Target, alpha-isopropylmalate synthase regulatory domain-containing protein from Bacillaceae: MKYYSDNFYELIDLQVISNPIFPSASVKIKKGNQIFMSSTFGSGPIDALYSSIKEIIDLDIKLLEYKIRSVSRGKEALGKVKLQVDYKGEKYIAKTTDTDVIKSSALAYINVVNSNVVGNLLPV

Starting nanobody binder, numbered sequentially along the chain: EVQLQESGGGLVQAGGSLRLSCAASGRTFSINQYGWFRQAPGKEREFVAEIYVGIPSTYYADSVKGRFTISRDNAKNTVYLQMNSLKPEDTAVYYCAAESSYDEDYAYWGQGTQVTVSS

Co-folded model of the target and the binder:
């Protein structure tokens, strides 16, 4: 069927409100047969987004670095997100590229969780 | 470390198809994305496509969207590039690349496979 494990998290949907007074985020994430939803406020829209994801993905992951780099290619501007995390003393970097920087930021987090944290625990 | 070996290149007429393969071996558990790049004679290496390990996302250069498809078989540690509707301007050496979670950018590269599209 698929090469993804039932232990992988799947981003189903998100909403981020970048209102200067009340930045907030909501996420919908699937793991196996279960759907989880979370909503939080943050000091900014990306902080709110990652806080919402962390409420669902209960792993001791510490965010070390978050960077966005705009890349222009012809007519299209792209947001490349670089994420560096610490998990149990090991550092992991993941990158994503999307025209939607908010979605790219969420997917970078999911990518590092699935490929480096959950994926390293899967049986061979 | 990680070793990448491309195969499937060759000579094909315009409008034809080719499928490139990239077999990954070694410490592949740390890889979280793969990409294809190409370099025509006298030009800089350019991005073609990328695929992520931990999410079902792919991204393509505008020049190949709708014609090329990147895919992955995790069980075989193999990445594919299906190239359809080939044009003479697709002629290049195609490189498979991988980025580990420890690297700032693509750190592992294959030797490349030549694709030649004739008119």
């Amino acid at each position: 069927m698929k090469y993804y494990s039932d232990n992988f998290y799947e981003l189903i949907d998100l909403q981020v409100i970048s209102n200067p007074i009340f930045p907030s985020a909501s996420v919908k994430i699937k793991k196996g047969n279960q759907i989880f939803m979370s909503s939080t406020f943050g000091s900014g829209p990306i902080d709110a987004l990652y806080s919402s994801i962390k409420e669902i993905i209960d792993l001791d992951i510490k965010l070390l670095e978050y960077k966005i780099r705009s890349v222009s290619r012809g007519k299209e501007a792209l947001g490349k997100v670089k994420l560096q995390v610490d998990y149990k003393g090991e550092k992991y970097i993941a990158k994503t590229t999307d025209t939607d920087v908010i979605k790219s930021s969420a997917l970078a987090y999911i990518n590092v969780v699935n490929s480096n944290v959950v994926g390293n625990l899967l049986p061979v | 470390e990680v070793q990448l070996q491309e195969s499937g290149g060759g000579l094909v007429q315009a409008g034809g198809s080719l499928r490139l393969s990239c077999a990954a071996s070694g410490r592949t558990f740390s890889i979280n994305q793969y990409g294809w790049f190409r370099q025509a004679p006298g030009k800089e290496r350019e991005f073609v496509a990328e695929i992520y390990v931990g999410i079902p996302s792919t991204y393509y250069a505008d020049s190949v969207k709708g014609r090329f498809t990147i895919s992955r078989d995790n069980a075989k540690n193999t990445v594919y590039l299906q190239m359809n509707s080939l044009k003479p301007e697709d002629t290049a050496v195609y490189y498979c690349a991988a980025e580990s979670s420890y690297d700032e950018d693509y750190a592992y590269w294959g030797q490349g496979t030549q694709v030649t599209v004739s008119s």

All structures and binding outcomes here are computed predictions, not measurements.

## Mutant 1

What does Pro56 to Arg, in the binder's CDR2, do?

The mutant scores below the starting design. Pro56 only grazes target Tyr4, and with Arg no reliable pose emerges, so contacts cannot explain the drop.

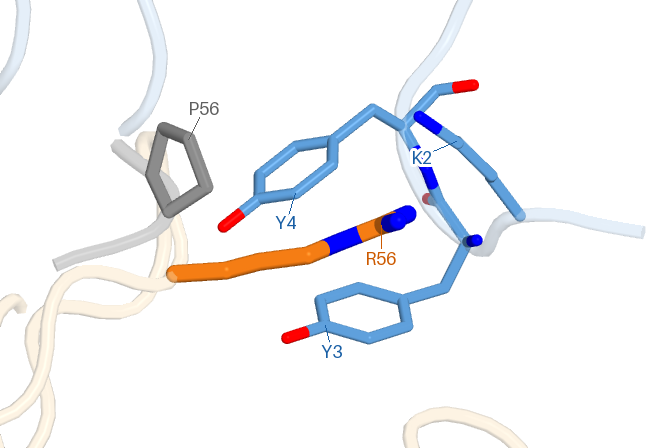
Pro56 to Arg, overlaid on the earlier pose near target Lys2, Tyr3 and Tyr4, with the old side chain gray, the new orange and target residues blue. These views use one predicted model apiece and draw its polar contacts as dashes; the text counts only contacts that most of the models share.

## Mutant 2

How does Ser101 to Leu, in CDR3, fare?

It is predicted to bind worse. Ser101 rests against target Tyr92, pairs backbones with Ile93 and hydrogen-bonds to Asn116. Leu may be too large here, though its placement is uncertain.

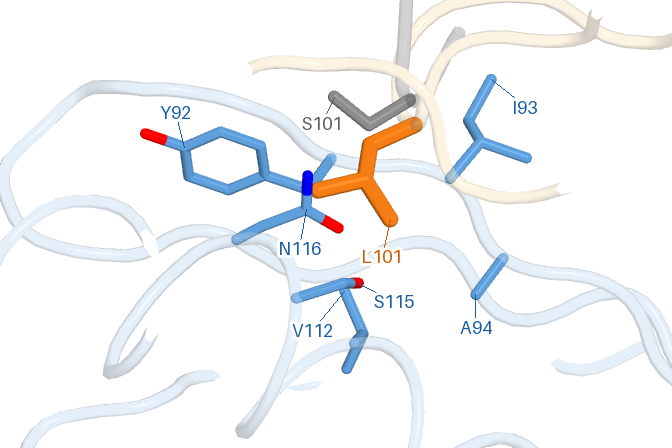
Ser101 to Leu, overlaid on the earlier pose near target Tyr92, Ile93 and Asn116.

## Mutant 3

What follows from Ile55 to Trp in CDR2?

The modelled interface deteriorates sharply. Ile55 nestles against target helix residues Leu107, Ile110 and Asn111, and its backbone hydrogen-bonds to Tyr4. The mutant has no dependable pose, suggesting that the bulky indole does not fit.

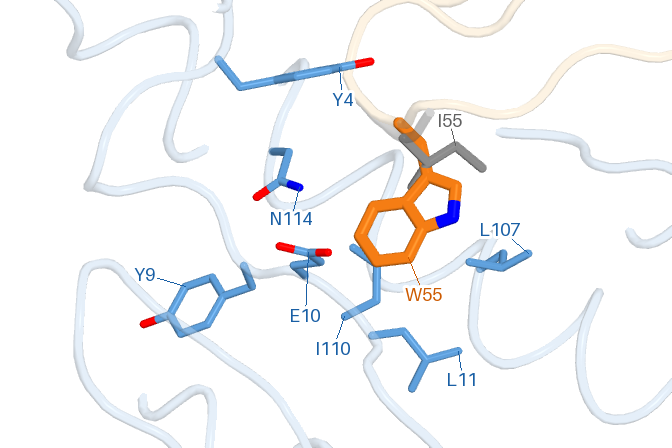
Ile55 to Trp, overlaid on the earlier pose near target Tyr4, Leu107 and Ile110.

## Mutant 4

What about Asn32 to Asp in CDR1?

This scores far below the starting design. Asn32 hydrogen-bonds to the target's Ile93 backbone and Asn116, whereas the mutant cannot be placed reliably. Asp adds a charge and lacks the amide's hydrogen-bond donor, and either could be responsible.

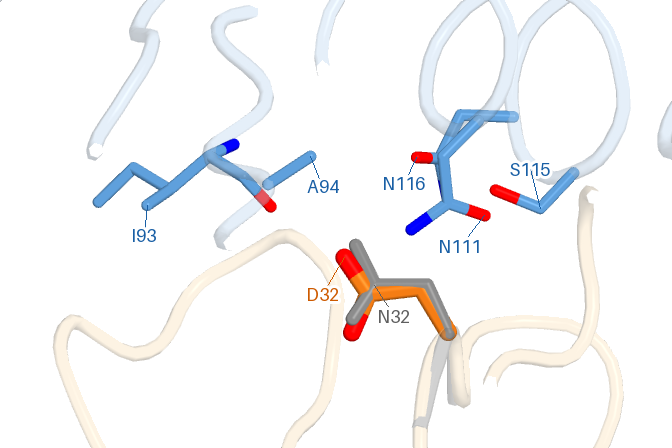
Asn32 to Asp, overlaid on the earlier pose near target Ile93 and Asn116.

## Mutant 5

How does the binder respond to Tyr52 to Asn in CDR2?

It is predicted to bind worse. Tyr52 lies against target Thr96 and hydrogen-bonds to the Thr97 backbone. Asn is probably too short to do both, although the mutant's pose is unresolved.

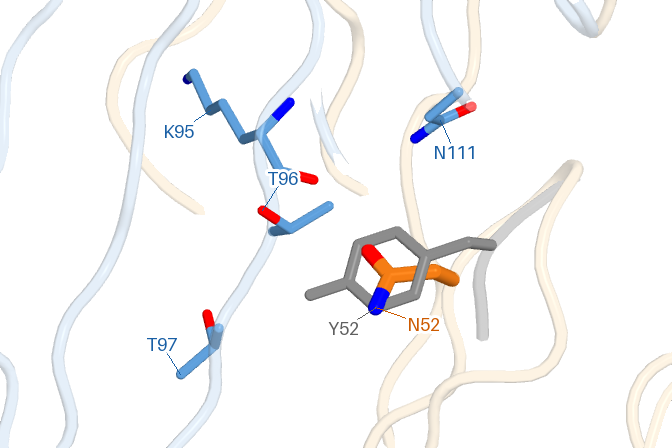
Tyr52 to Asn, near target Thr96 and Thr97.

## Mutant 6

What is the effect of Ser101 to Val in CDR3?

The modelled interface improves, and this mutant becomes the current lead. Val trades serine's contacts with target Tyr92, Ile93 and Asn116 for packing against Ile93. Given the Leu result, a compact hydrophobic group seems to suit this strand.

The binder also shifts. Its Asn32 moves a hydrogen bond from the target's Ile93 backbone to that of Lys95, its Ile55 reaches target Thr96, and its Glu104 loses links to target Lys82 and Lys95.

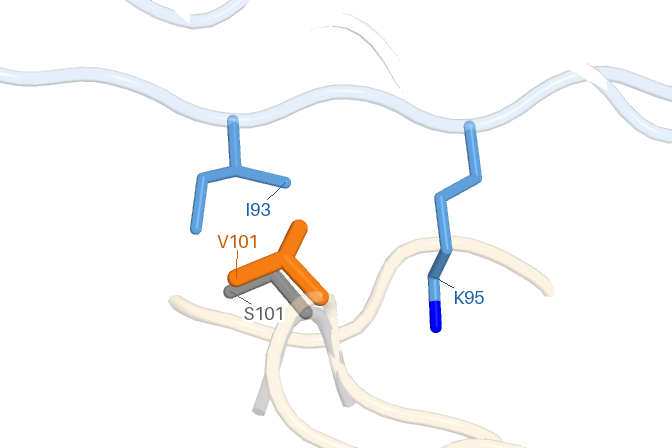
Ser101 to Val, with the old binder overlaid on the new pose, near target Ile93 and Lys95.

## Mutant 7

With Val101 in place, what does Pro56 to Arg do?

It scores above the current lead and is kept. Pro56 has no consistent contact, while Arg lies against target Phe8 and Glu10 and forms a salt bridge with the latter. The same edit hurts the starting design, so the shift accompanying Val101 may be what makes this pairing possible.

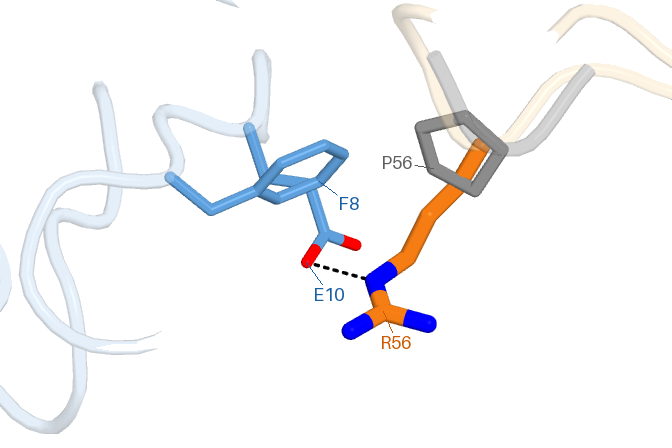
Pro56 to Arg, near target Phe8 and Glu10.

## Mutant 8

How does Asn32 to Ile, in CDR1, compare?

The mutant is predicted to bind far worse. Ile still touches target Lys95, but its side chain cannot hydrogen-bond to that residue's backbone, a likely cause. The pose also moves, costing binder Ser100 its bond to target Lys95 and binder Tyr102 its contact with target Ile93.

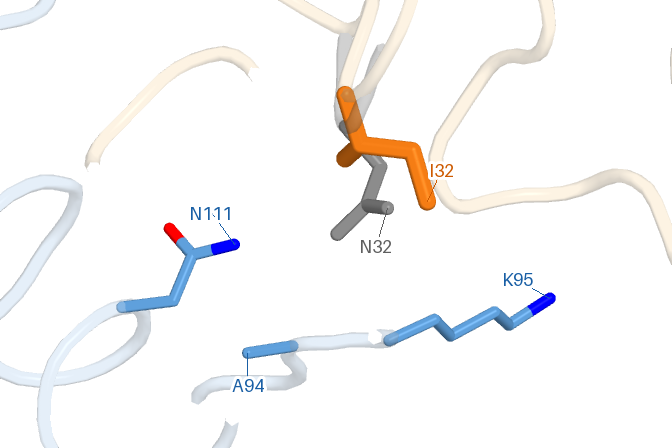
Asn32 to Ile, near target Ala94, Lys95 and Asn111.

## Mutant 9

What comes of Gly54 to Phe in CDR2?

The modelled interface improves, and Phe54 is carried forward. The backbone hydrogen bond to target Asn114 survives, while the ring meets Phe8, Asn114, Ser115 and Leu121, plausibly covering surface that glycine leaves bare. As the pose adjusts, binder Asn32 gains a bond to target Asn111, and binder Arg56 swaps target Phe8 for Tyr4.

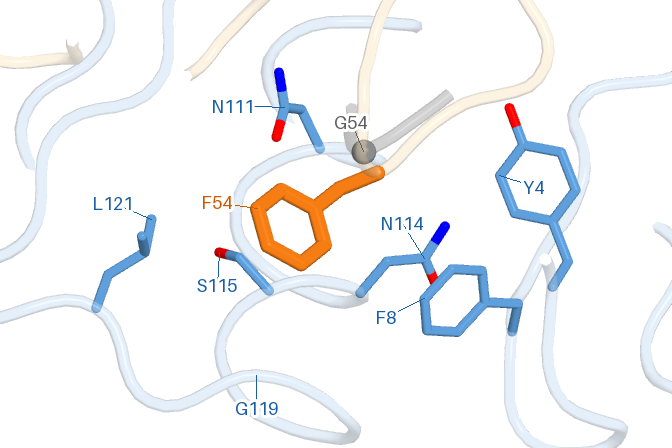
Gly54 to Phe, near target Phe8, Asn114, Ser115 and Leu121.

## Mutant 10

Where does Tyr102 to Phe, in CDR3, land?

It scores below the current lead. The edit removes a hydroxyl, but either ring merely brushes target Lys95, so the contacts leave the loss unexplained.

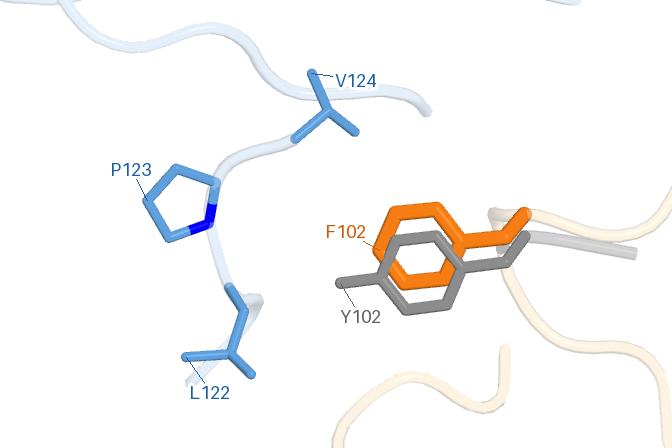
Tyr102 to Phe, near target Leu122, Pro123 and Val124.

## Mutant 11

What happens with Ser57 to Asp in CDR2?

The modelled interface deteriorates. Ser57 only skims target Tyr4 and Leu107, whereas Asp puts a negative charge near target Asp98, probably causing repulsion. Binder Arg56 also loses contact with target Tyr4.

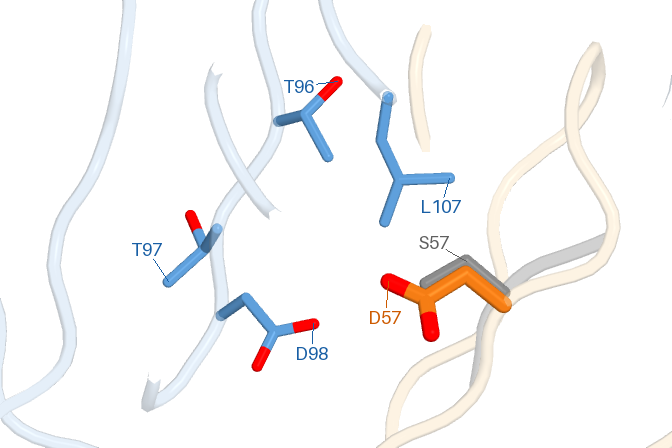
Ser57 to Asp, near target Asp98 and Leu107.

## Mutant 12

How does Asn32 to Gln, in CDR1, fare?

This mutant is predicted to bind better and becomes the current lead. Gln keeps the hydrogen bonds to the target's Lys95 backbone and Asn111, adds others to the Ile93 backbone and Ser115, and rests on Ala94 instead of Lys95. The extra methylene apparently helps the amide bridge strand and helix.

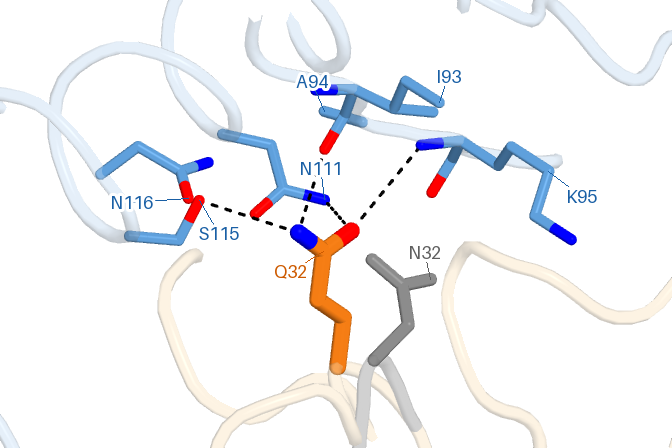
Asn32 to Gln, near target Ile93, Ala94, Lys95, Asn111 and Ser115.

## Mutant 13

What does Phe54 to Gly, in CDR2, do now?

It scores far below the current lead. The backbone bond to target Asn114 remains, but packing against Phe8, Asn114 and Ser115 disappears. New contacts from binder Arg56 and Tyr59 seem unable to replace the ring.

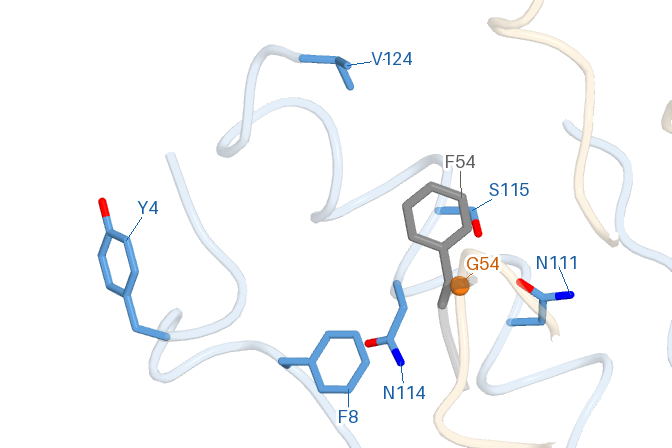
Phe54 to Gly, near target Phe8, Asn114 and Ser115.

## Mutant 14

And Phe54 to Val, at the same binder position?

The modelled interface deteriorates greatly. Val touches the same target residues as Phe and keeps the backbone bond, though binder Ile55 loses target Thr96. The contacts alone hardly explain so large a drop; perhaps the smaller side chain fills the site less completely.

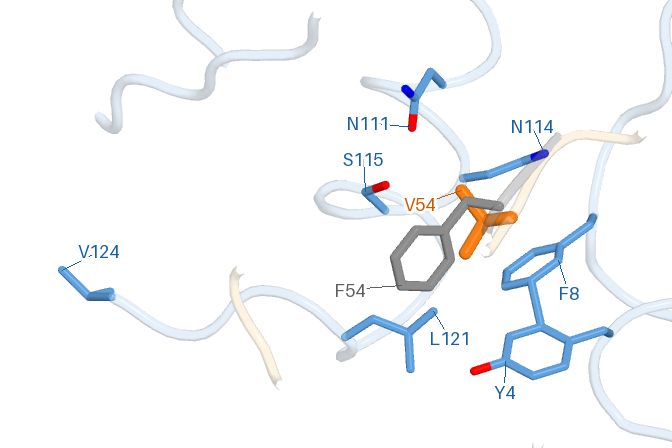
Phe54 to Val, near target Phe8, Asn114 and Ser115.

## Mutant 15

What results from Gln32 to Leu in CDR1?

The mutant is predicted to bind worse. Leu stays against target Ala94 but forfeits the hydrogen bonds to Ile93, Lys95, Asn111 and Ser115. As with Ile, hydrophobic contact appears a poor substitute for an amide.

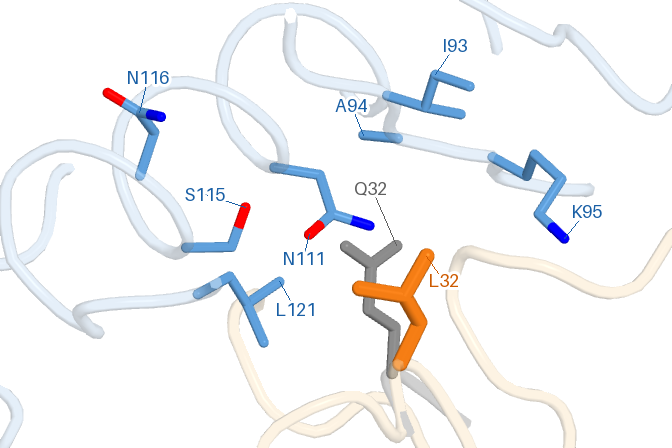
Gln32 to Leu, near target Ile93, Ala94, Lys95, Asn111 and Ser115.

## Mutant 16

How does Asp103 to Pro, in CDR3, turn out?

It scores far below the current lead. Both residues hydrogen-bond through their backbone to target Lys95, but neighbouring binder Glu104 switches a backbone bond from target Arg69 to Lys95. Proline's rigidity may distort the loop, or the lost negative charge may matter beside these basic residues.

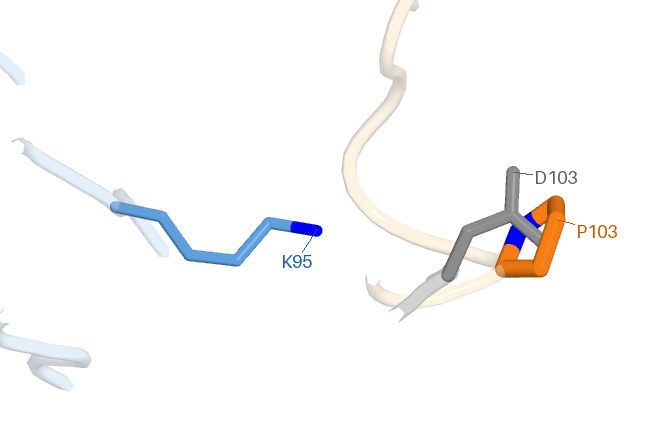
Asp103 to Pro, near target Lys95.

## Mutant 17

What is the effect of Tyr106 to Gln in CDR3?

The modelled interface deteriorates. Tyr106 makes only glancing contact with target Arg73, and Gln finds no stable partner. Binder Glu50, Ile55 and Glu104 lose contacts with target Arg73, Thr96 and Arg69, respectively, so the ring may support the interface indirectly.

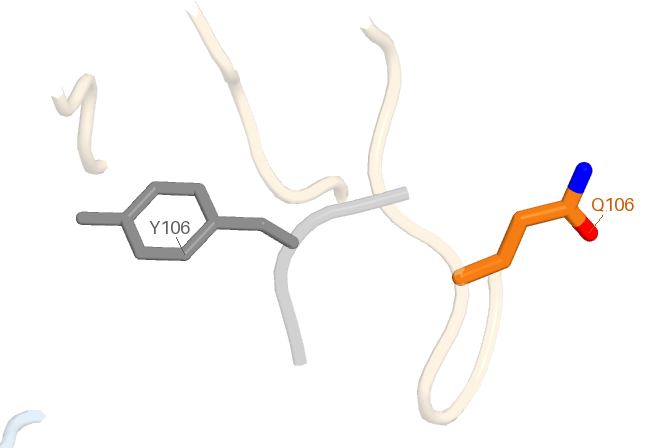
Tyr106 to Gln, with the old binder overlaid on the new pose and no target residue close enough to draw.

## What the predictions favor

The best design is mutant 12, which combines Ser101 to Val, Pro56 to Arg, Gly54 to Phe and Asn32 to Gln. It is predicted to bind far better than the start, with a confidently modelled interface.

Final sequence: EVQLQESGGGLVQAGGSLRLSCAASGRTFSIQQYGWFRQAPGKEREFVAEIYVFIRSTYYADSVKGRFTISRDNAKNTVYLQMNSLKPEDTAVYYCAAESVYDEDYAYWGQGTQVTVSS

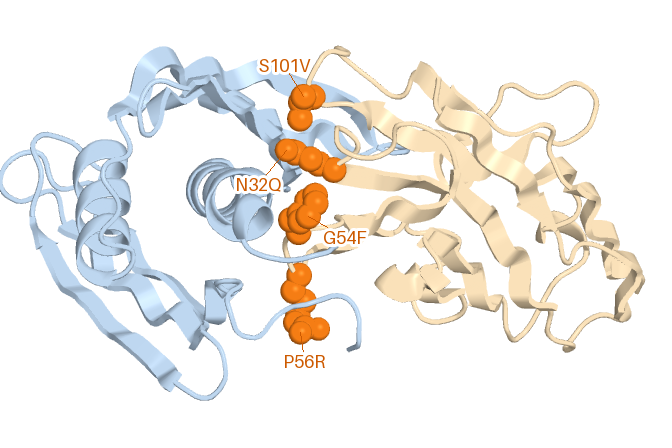
The whole final complex, with the target pale blue, the binder pale orange and side chains that differ from the start as orange spheres.

The predictions favor a long, neutral amide at binder position 32, linking the target's Ile93–Lys95 strand to helix residues Asn111 and Ser115. In CDR2, they favor an aromatic ring at 54 against target Phe8 and Asn114, an aliphatic Ile55 against target Leu107 and Ile110, and Tyr52 along target Thr96 and Thr97. A compact hydrophobic Val101 suits target Ile93, and with it present, a positive Arg56 pairs with target Glu10.

Around this core, the CDR3 backbone hydrogen-bonds to target Lys95, Arg69 and Lys80. Acidic side chains supply salt bridges, from binder Glu50 to target Arg73 and from binder Glu99 to target Lys80 and Lys95.

In the binder, the predictions disfavor acidic or aliphatic residues at 32, smaller side chains at 52 and 54, extra bulk at 55, Leu at 101, negative charge at 57 and Pro at 103. They also favor keeping Tyr102 and Tyr106, despite how little either touches the target.